Reading a nanobody interface on an NTF2 family protein, one swap at a time

The target is a nuclear transport factor 2 family protein from Rhizobium leguminosarum.

Target sequence: MQSSAAAILERWSEAERRGSALDLLEVLADQFVGVGPVGFVLSRETWVARFADGWAYESLVLDDVTFRGAGDWRIGVGTVSQEGVFQGRRTEGRFRATFVLDIGHGKVVAIQFTPIAEPPKTVKT

Starting nanobody, numbered straight along the chain: EVQLVESGGGLVQPGGSLRLSCTTSTSISSLLLVGWYRQAPGKQRELVASILRNGKTDYADSMKGRFTISRDNARNTVFLEMNNLTTEDTAVYYCNALKRERDGTVDSYWGQGTQVTVSS

Backbone model:
Amino acid sequence: MQSSAAAILERWSEAERRGSALDLLEVLADQFVGVGPVGFVLSRETWVARFADGWAYESLVLDDVTFRGAGDWRIGVGTVSQEGVFQGRRTEGRFRATFVLDIGHGKVVAIQFTPIAEPPKTVKT
Amino acid sequence: EVQLVESGGGLVQPGGSLRLSCTTSTSISSLLLVGWYRQAPGKQRELVASILRNGKTDYADSMKGRFTISRDNARNTVFLEMNNLTTEDTAVYYCNALKRERDGTVDSYWGQGTQVTVSS
């Protein structure tokens, strides 16, 4: 198994796209923590449970990912663009994402999403 | 608290089949996910198959086509049908379940395991 930072993120993003609880449980570290775009802190199990709660991706795209760090640890920063359905309602979002990666064990240790503001729309009142 | 009890393990010849059962102390519909893991001697525990509350199944690549996870909600039981077994399938098989608690956290529960031995 390759342990490069890019390979780990590809495994994570593919598991997300497929809604694969099995693949997420394999790529997320036991001590994983995720912080969603509104600030909720999610355990590994709660993160995986999103698919049982009705979330399904239509698309998930990572762009402009850069890595930094040394030894067995890397920090990835990039853009996540997603479209999905939650309980019949379509949603979409664009986020700056930070990933903490343990390349020694091939795991994602942490994820944080920050919403990227859209340009202002012209609104008639 | 959720209790999980595995059964159906045993000795089988190569090419044979077994069906494992995991009976839960609570309604299966209250569990977010039920999974089957296995651990062979000297090896790390690995996830074999999972089934979500909504019925979606998933399998490790090496098990696809040979193993089938299913459930019977009326009996609070999740099954793992294992076909075309080889000696490499020899392991202790564990049932695992995820449940959301009242405080919103998700807890993980494990059974004690059932031994599967594939030998001539």

All structures and outcomes here are computed, not measured: each effect comes from comparing interface scores given by a structure prediction model.

What happens to binding when Ile28Leu + Asp58Phe is made in the parent, the best design so far, which at this point is the starting nanobody? It is predicted to drop sharply, so the parent stays. Ile28, in the first CDR loop, has no steady contact with the target. Asp58, in the second, hydrogen-bonds to the target's Ser20 and rests against its Leu22, though it also sits near the like charge of Asp23. With both swaps in place the model finds no placement it trusts, so there are no new contacts to read. Phe58 is bulky and cannot replace an acid's charge, which may matter here, but the swaps are not separated.

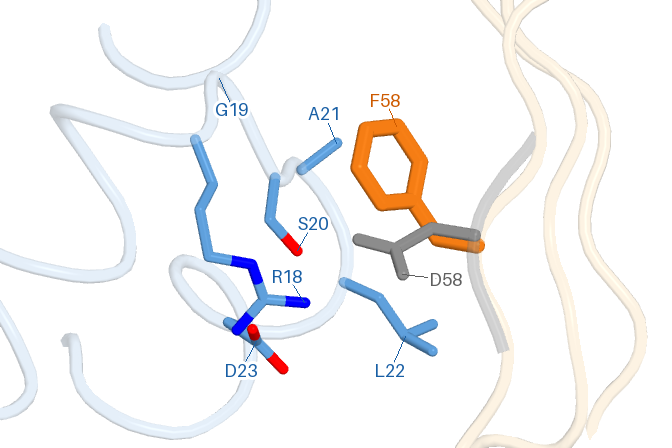
Close-up of Asp58Phe, with the old side chain in gray, the new one in orange and the target's Arg18, Gly19, Ser20, Ala21, Leu22 and Asp23 in blue. Throughout, dashed lines are the polar contacts of just the one model drawn; only those that persist from model to model count as bonds in the text.

Does Leu32Gln + Leu98Phe leave the target bound more firmly than the parent does? Yes, much more firmly, by prediction, and both swaps are carried forward. In the first CDR loop, Gln32 touches the same target residues as Leu32 did, Ala49 and Ala52. In the third, Leu98 reaches only Glu45, while Phe98 lies against Leu25, Glu45 and Val48. Nearby, the binder's Val106 gains Ala49, and Asp58 is no longer crowded by Asp23. The larger aromatic ring probably covers more of the greasy surface, yet the pair arrives together and the credit stays shared.

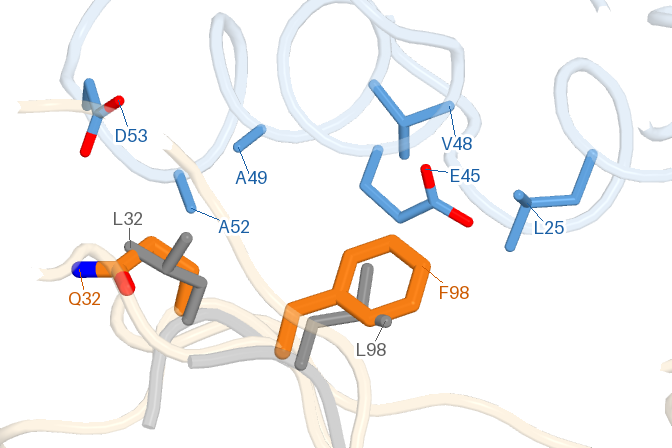
Close-up of Leu32Gln and Leu98Phe, with the target's Leu25, Glu45, Val48, Ala49, Ala52 and Asp53 drawn.

Is Ile28Leu + Asp58Glu expected to be affinity-enhancing or affinity-reducing against this new parent? It is expected to be reducing. Leu28, like Ile28, makes no steady contact. Glu58 keeps the acid and still lies against the target's Ser20 and Leu22; it also hydrogen-bonds to Ser20 and to the backbone of Ala21 and Leu22. Elsewhere the binder's Leu52 gains Ala52. On paper that is a richer set of contacts, so the contacts do not explain the loss. The parent stays.

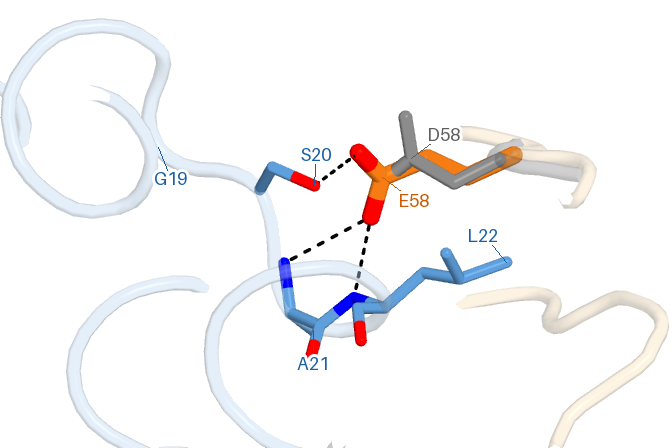
Close-up of Asp58Glu, with the target's Gly19, Ser20, Ala21 and Leu22 drawn.

Hypothetically, would Val106Tyr make this binder worse at binding the target or better? Much worse, according to the model, and the parent is kept. Val106 belongs to the third CDR loop, where it nestles against the target's Glu45, Thr46 and Ala49. With Tyr106 the model no longer settles on a reliable pose, so the new side chain's contacts cannot be read. Tyrosine is far larger than valine, and a likely reading is that the space here does not admit it.

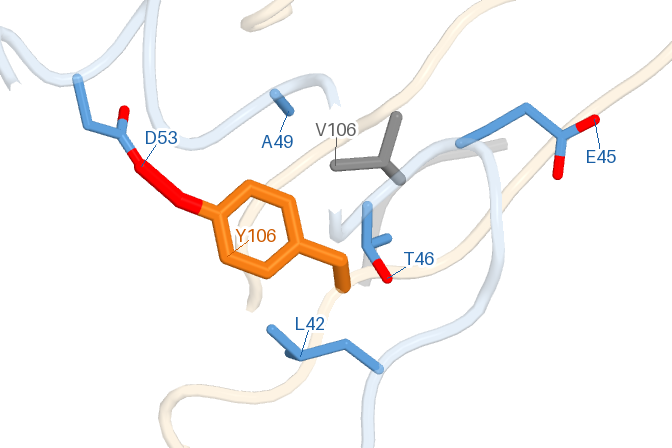
Close-up of Val106Tyr, with the target's Leu42, Glu45, Thr46, Ala49 and Asp53 drawn.

Should Ser50Thr be prioritized when choosing which binders to make? Yes; binding is predicted to rise, and the swap joins the parent. Residue 50 opens the second CDR loop. Ser50 only grazes the target's Leu22, whereas Thr50 rests properly against it. Threonine keeps serine's hydroxyl and adds a methyl group, and that small greasy addition probably suits a leucine neighbor.

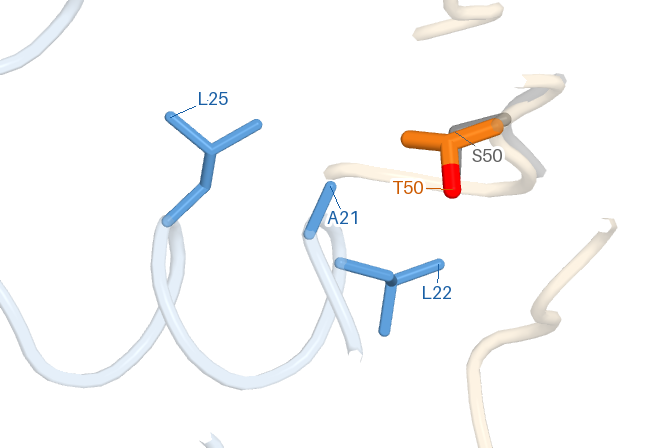
Close-up of Ser50Thr, with the target's Ala21, Leu22 and Leu25 drawn.

Is Gln32Arg + Arg53Tyr favourable or unfavourable for binding? Strongly unfavourable, in the model's view, so the parent is unchanged. In the parent, Gln32 touches the target's Ala49 and Ala52, while Arg53, in the second CDR loop, forms a salt bridge with Asp53. Now Arg32 takes up a salt bridge with Asp53, and Tyr53 hydrogen-bonds to that same residue and leans on it and Ala52. The binder's Leu33, Leu52 and Asn54 pick up Leu25, Ala21 and Ala52 respectively. Against this, Phe98 loses Leu25 and Val48, and Arg100 loses its own salt bridge with Asp53. The new contacts probably do not repay those losses; which swap causes them is unclear.

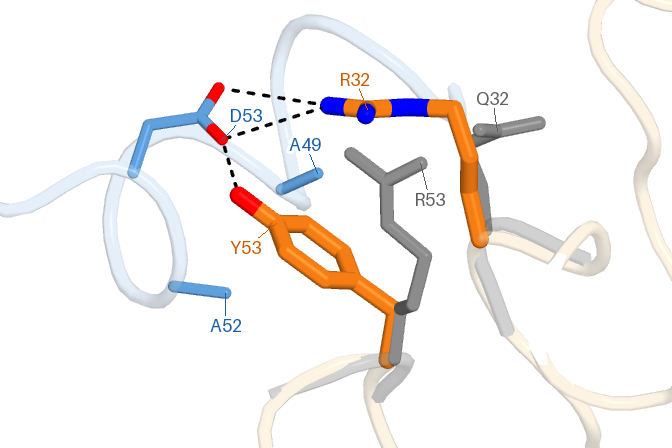
Close-up of Gln32Arg and Arg53Tyr, the old binder laid onto the new pose, with the target's Ala49, Ala52 and Asp53 drawn.

What happens to binding in the Gln32His + Val106Lys variant? It likely goes down, and by a lot; the parent stays. His32 still meets the target's Ala49 but not Ala52. Lys106 trades Val106's packing against Glu45 and Thr46 for a salt bridge with Glu45. Leu52 gains Ala21 and Lys56 gains Gly19, but Phe98 again loses Leu25 and Val48. The new charge pair seemingly fails to make up for lost greasy contact, though the round cannot say which swap does the harm.

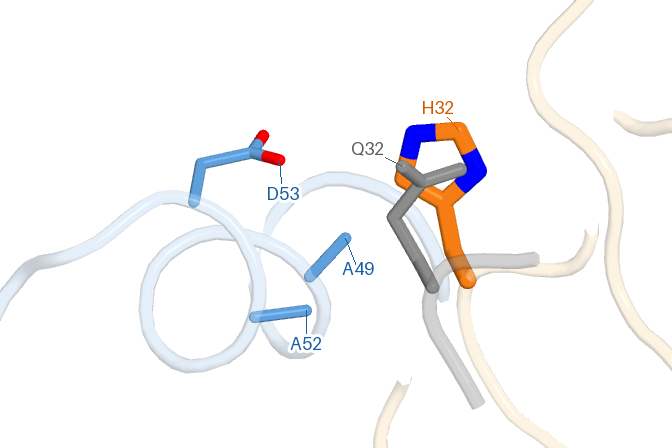
Close-up of Gln32His, with the target's Ala49, Ala52 and Asp53 drawn.

Does Thr50Val hold the target more firmly than the parent? No, far less firmly, by prediction, and Thr50 is retained. Valine is close to threonine in size and still rests against the target's Leu22. The only listed loss is next door, where the binder's Asp58 no longer lies against Ser20. That seems a small change for so large a drop, so the contacts explain it only in part. The plain chemical difference is the missing hydroxyl.

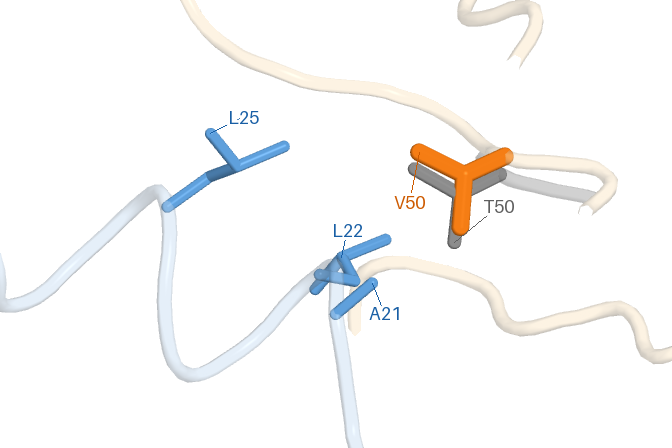
Close-up of Thr50Val, with the target's Ala21, Leu22 and Leu25 drawn.

Is Phe98Ile expected to enhance affinity or reduce it? It is expected to reduce it greatly, so Phe98 remains in the parent. Phe98 spans the target's Leu25, Glu45 and Val48, but Ile98 keeps only Glu45. Both side chains are greasy, so the likely problem is reach: isoleucine is smaller and has no flat ring to spread across the two hydrophobic residues. This swap is made alone, so the effect belongs to position 98.

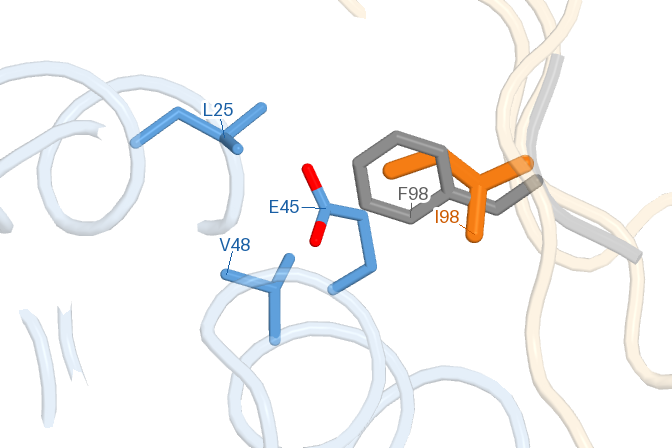
Close-up of Phe98Ile, with the target's Leu25, Glu45 and Val48 drawn.

Would Asp58Thr make this binder better or worse? Much worse, the model predicts, and the parent keeps Asp58. In the current parent, Asp58 forms a salt bridge with the target's Arg18, hydrogen-bonds to Ser20, and lies against Ser20 and Leu22. Thr58 keeps only the touch on Leu22. Threonine is polar but uncharged, so it cannot answer Arg18's positive charge, and that is the likeliest cost.

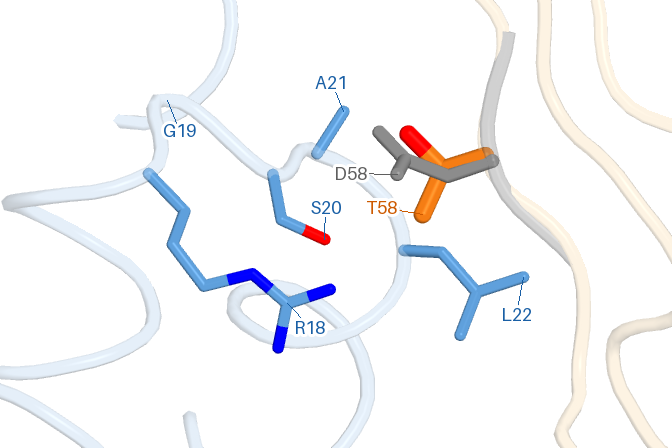
Close-up of Asp58Thr, with the target's Arg18, Gly19, Ser20, Ala21 and Leu22 drawn.

Is Thr50Ala worth prioritizing? No; predicted binding falls steeply, and the parent stands. Ala50 merely grazes the target's Leu22, where Thr50 rests against it. The binder's Arg53 also loses its salt bridge with Asp53. Alanine lacks both the hydroxyl and the extra bulk of threonine, and the loss probably reflects that trimming together with the shift at Arg53.

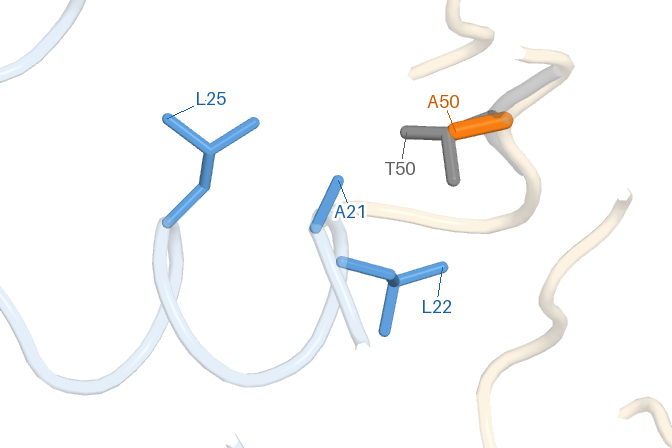
Close-up of Thr50Ala, with the target's Ala21, Leu22 and Leu25 drawn.

Is Thr50Leu favourable or unfavourable? Very unfavourable, by prediction, so Thr50 stays. Leu50 actually touches more at its own position, meeting the target's Ala21 as well as Leu22. Its neighbors pay: Leu52 loses Phe51, and Asp58 loses its packing against Ser20. A larger, wholly greasy side chain seems to disturb the rest of the loop more than it helps.

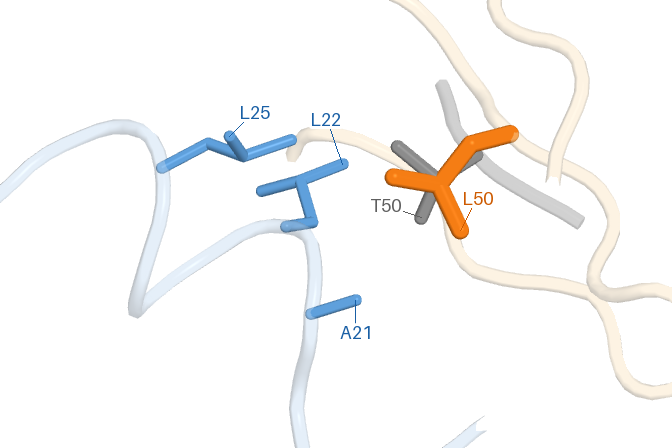
Close-up of Thr50Leu, with the target's Ala21, Leu22 and Leu25 drawn.

What happens to binding with Tyr59Trp + Phe98Tyr? It likely falls a long way, and the parent is kept. Residue 59, in the second CDR loop, just brushes the target's Leu22 before and after. Tyr98 keeps Glu45 and Val48 but loses Leu25. Tyrosine is still aromatic, so its added polar hydroxyl may be what sits badly in this greasy spot, though Trp59 changes at the same time and could contribute.

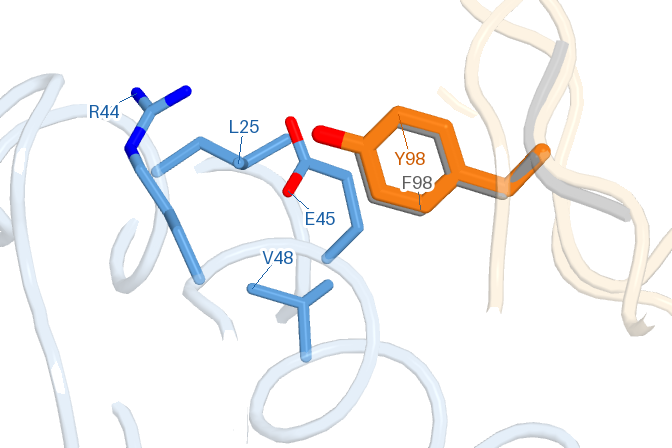
Close-up of Phe98Tyr, with the target's Leu25, Arg44, Glu45 and Val48 drawn.

Does Asp58Asn bind more firmly than the parent? No, less firmly, the model expects, and Asp58 survives. Asn58 still lies against the target's Ser20, but the salt bridge with Arg18, the hydrogen bond to Ser20 and the contact with Leu22 all go. Asparagine is nearly the same size as aspartate without its negative charge, which points to that charge as a likely part of what position 58 supplies.

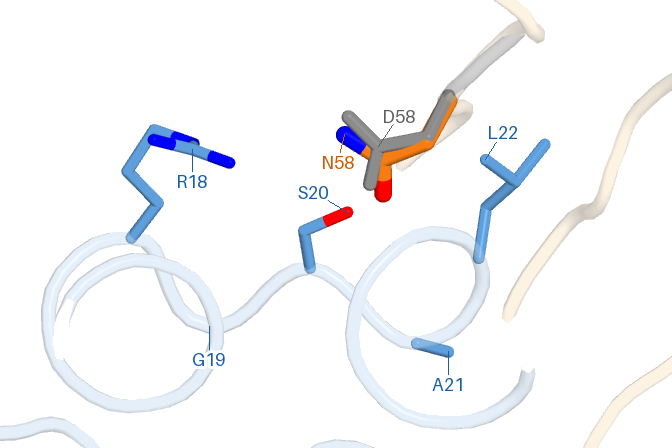
Close-up of Asp58Asn, with the target's Arg18, Gly19, Ser20, Ala21 and Leu22 drawn.

Is Gln32Leu + Phe98Leu, which puts the starting residues back at both positions, expected to enhance or reduce affinity? It is expected to reduce it, and the parent holds. Leu32 keeps the target's Ala52 but drops Ala49. Leu98 keeps Glu45 and drops Leu25 and Val48. The lost ring at 98 offers a reasonable explanation, but the share owed to Gln32 remains unknown.

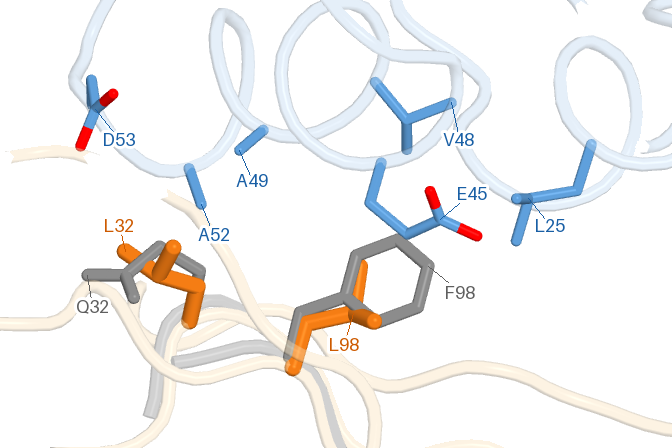
Close-up of Gln32Leu and Phe98Leu, with the target's Leu25, Glu45, Val48, Ala49, Ala52 and Asp53 drawn.

Would Lys56Leu make the binder better or worse at holding the target? Worse, by prediction, so Lys56 stays. From the second CDR loop, Lys56 hydrogen-bonds to the backbone of the target's Arg18. Leu56 finds no steady contact at all, and nearby Asp58 loses its packing against Ser20 and comes close to the like charge of Asp23. Leucine cannot form that hydrogen bond, which is probably the main loss.

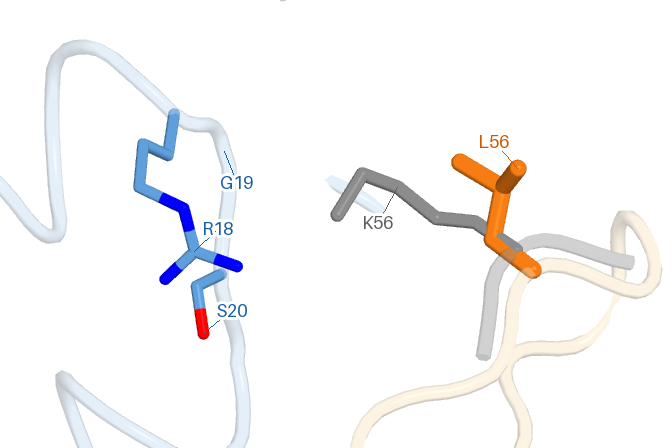
Close-up of Lys56Leu, with the target's Arg18, Gly19 and Ser20 drawn.

Is there reason to prioritize Asn54Pro + Arg100His? No particular reason; predicted binding is about the same, and the parent is not replaced. In the second CDR loop, Asn54 only skims the target's Phe51, while Pro54 settles against Ala52. In the third, Arg100 has a salt bridge with Asp53; His100 hydrogen-bonds to Asp53 and lies against it. Leu52 also gains Ala21. Histidine seems able to keep a polar link to the acid, though an effect of one swap could be hiding an opposite effect of the other.

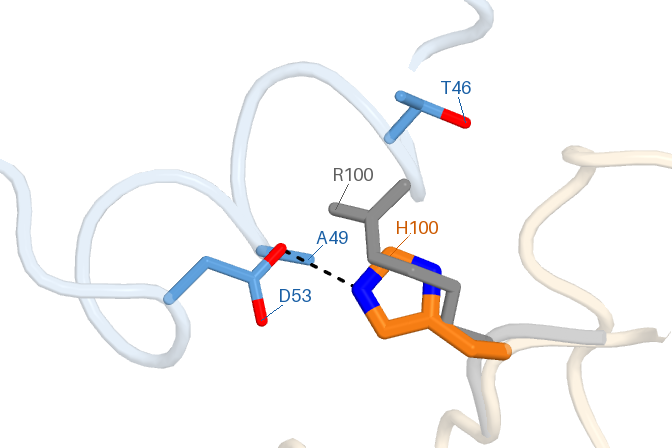
Close-up of Arg100His, with the target's Thr46, Ala49 and Asp53 drawn.

Is Arg100Gly + Val106His favourable or unfavourable? Highly unfavourable, the model says, and the parent remains. Gly100 has no side chain to meet the target's Asp53, so the salt bridge disappears. His106 hydrogen-bonds to Ser43 and Glu45 and still rests against Glu45, but loses Thr46. Phe98 gains Thr46 while losing Leu25 and Val48, and Leu52 gains Ala21. The missing charge at 100 and the displaced ring at 98 both plausibly hurt; the round does not divide the blame.

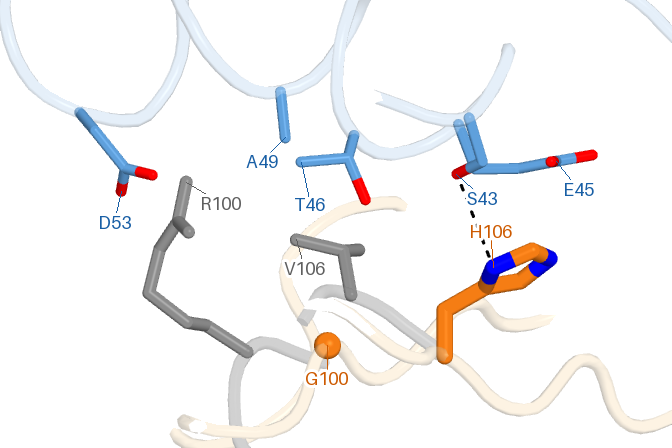
Close-up of Val106His and Arg100Gly, with the target's Ser43, Glu45, Thr46, Ala49 and Asp53 drawn.

The best design overall is therefore the parent as it now stands: the starting nanobody with Leu32Gln, Leu98Phe and Ser50Thr. It is predicted to bind far better than the start.

Final nanobody: EVQLVESGGGLVQPGGSLRLSCTTSTSISSLQLVGWYRQAPGKQRELVATILRNGKTDYADSMKGRFTISRDNARNTVFLEMNNLTTEDTAVYYCNAFKRERDGTVDSYWGQGTQVTVSS

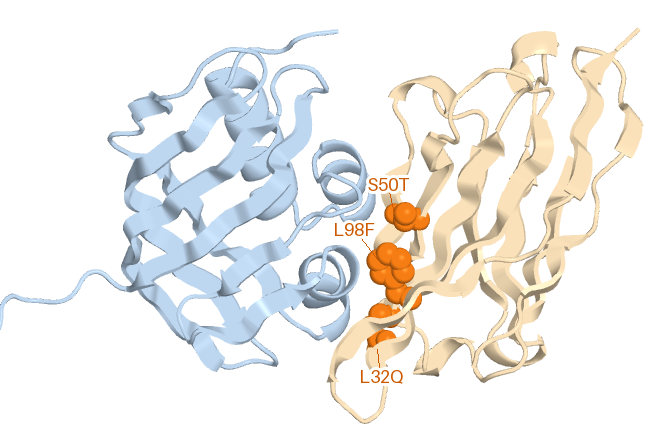
The whole final complex, with the target in pale blue, the binder in pale orange and the side chains that differ from the start as orange spheres.

What does this target want from a binder? The predictions favor a large, greasy aromatic at 98, lying over the target's Leu25 and Val48. Isoleucine alone fails there, and tyrosine and leucine fail in pairs. At 50 they favor threonine, small with both a hydroxyl and a methyl: serine is weaker, and alanine, valine and leucine are much worse. At 58 they favor aspartate, facing Arg18 and Ser20. Losing the charge costs binding, and even glutamate does worse, though it was tried only alongside Ile28Leu.

Lysine at 56 earns its place by reaching the backbone of Arg18, and a greasy replacement is best avoided. At 106 a compact valine fits beside Glu45 and Thr46; tyrosine fails alone, while lysine and histidine fail in company. Around the target's Asp53, the predictions favor arginine at 53 and a side chain at 100 that can engage the acid, where arginine or perhaps histidine serves and glycine looks poor. These readings are less certain, because the swaps at 53 and 100 always came with others. The same doubt covers Gln32, whose replacements were never tested alone. Finally, a new contact is not a gain in itself: several swaps add one and still lose predicted binding, often as Phe98 or Asp58 loses its hold.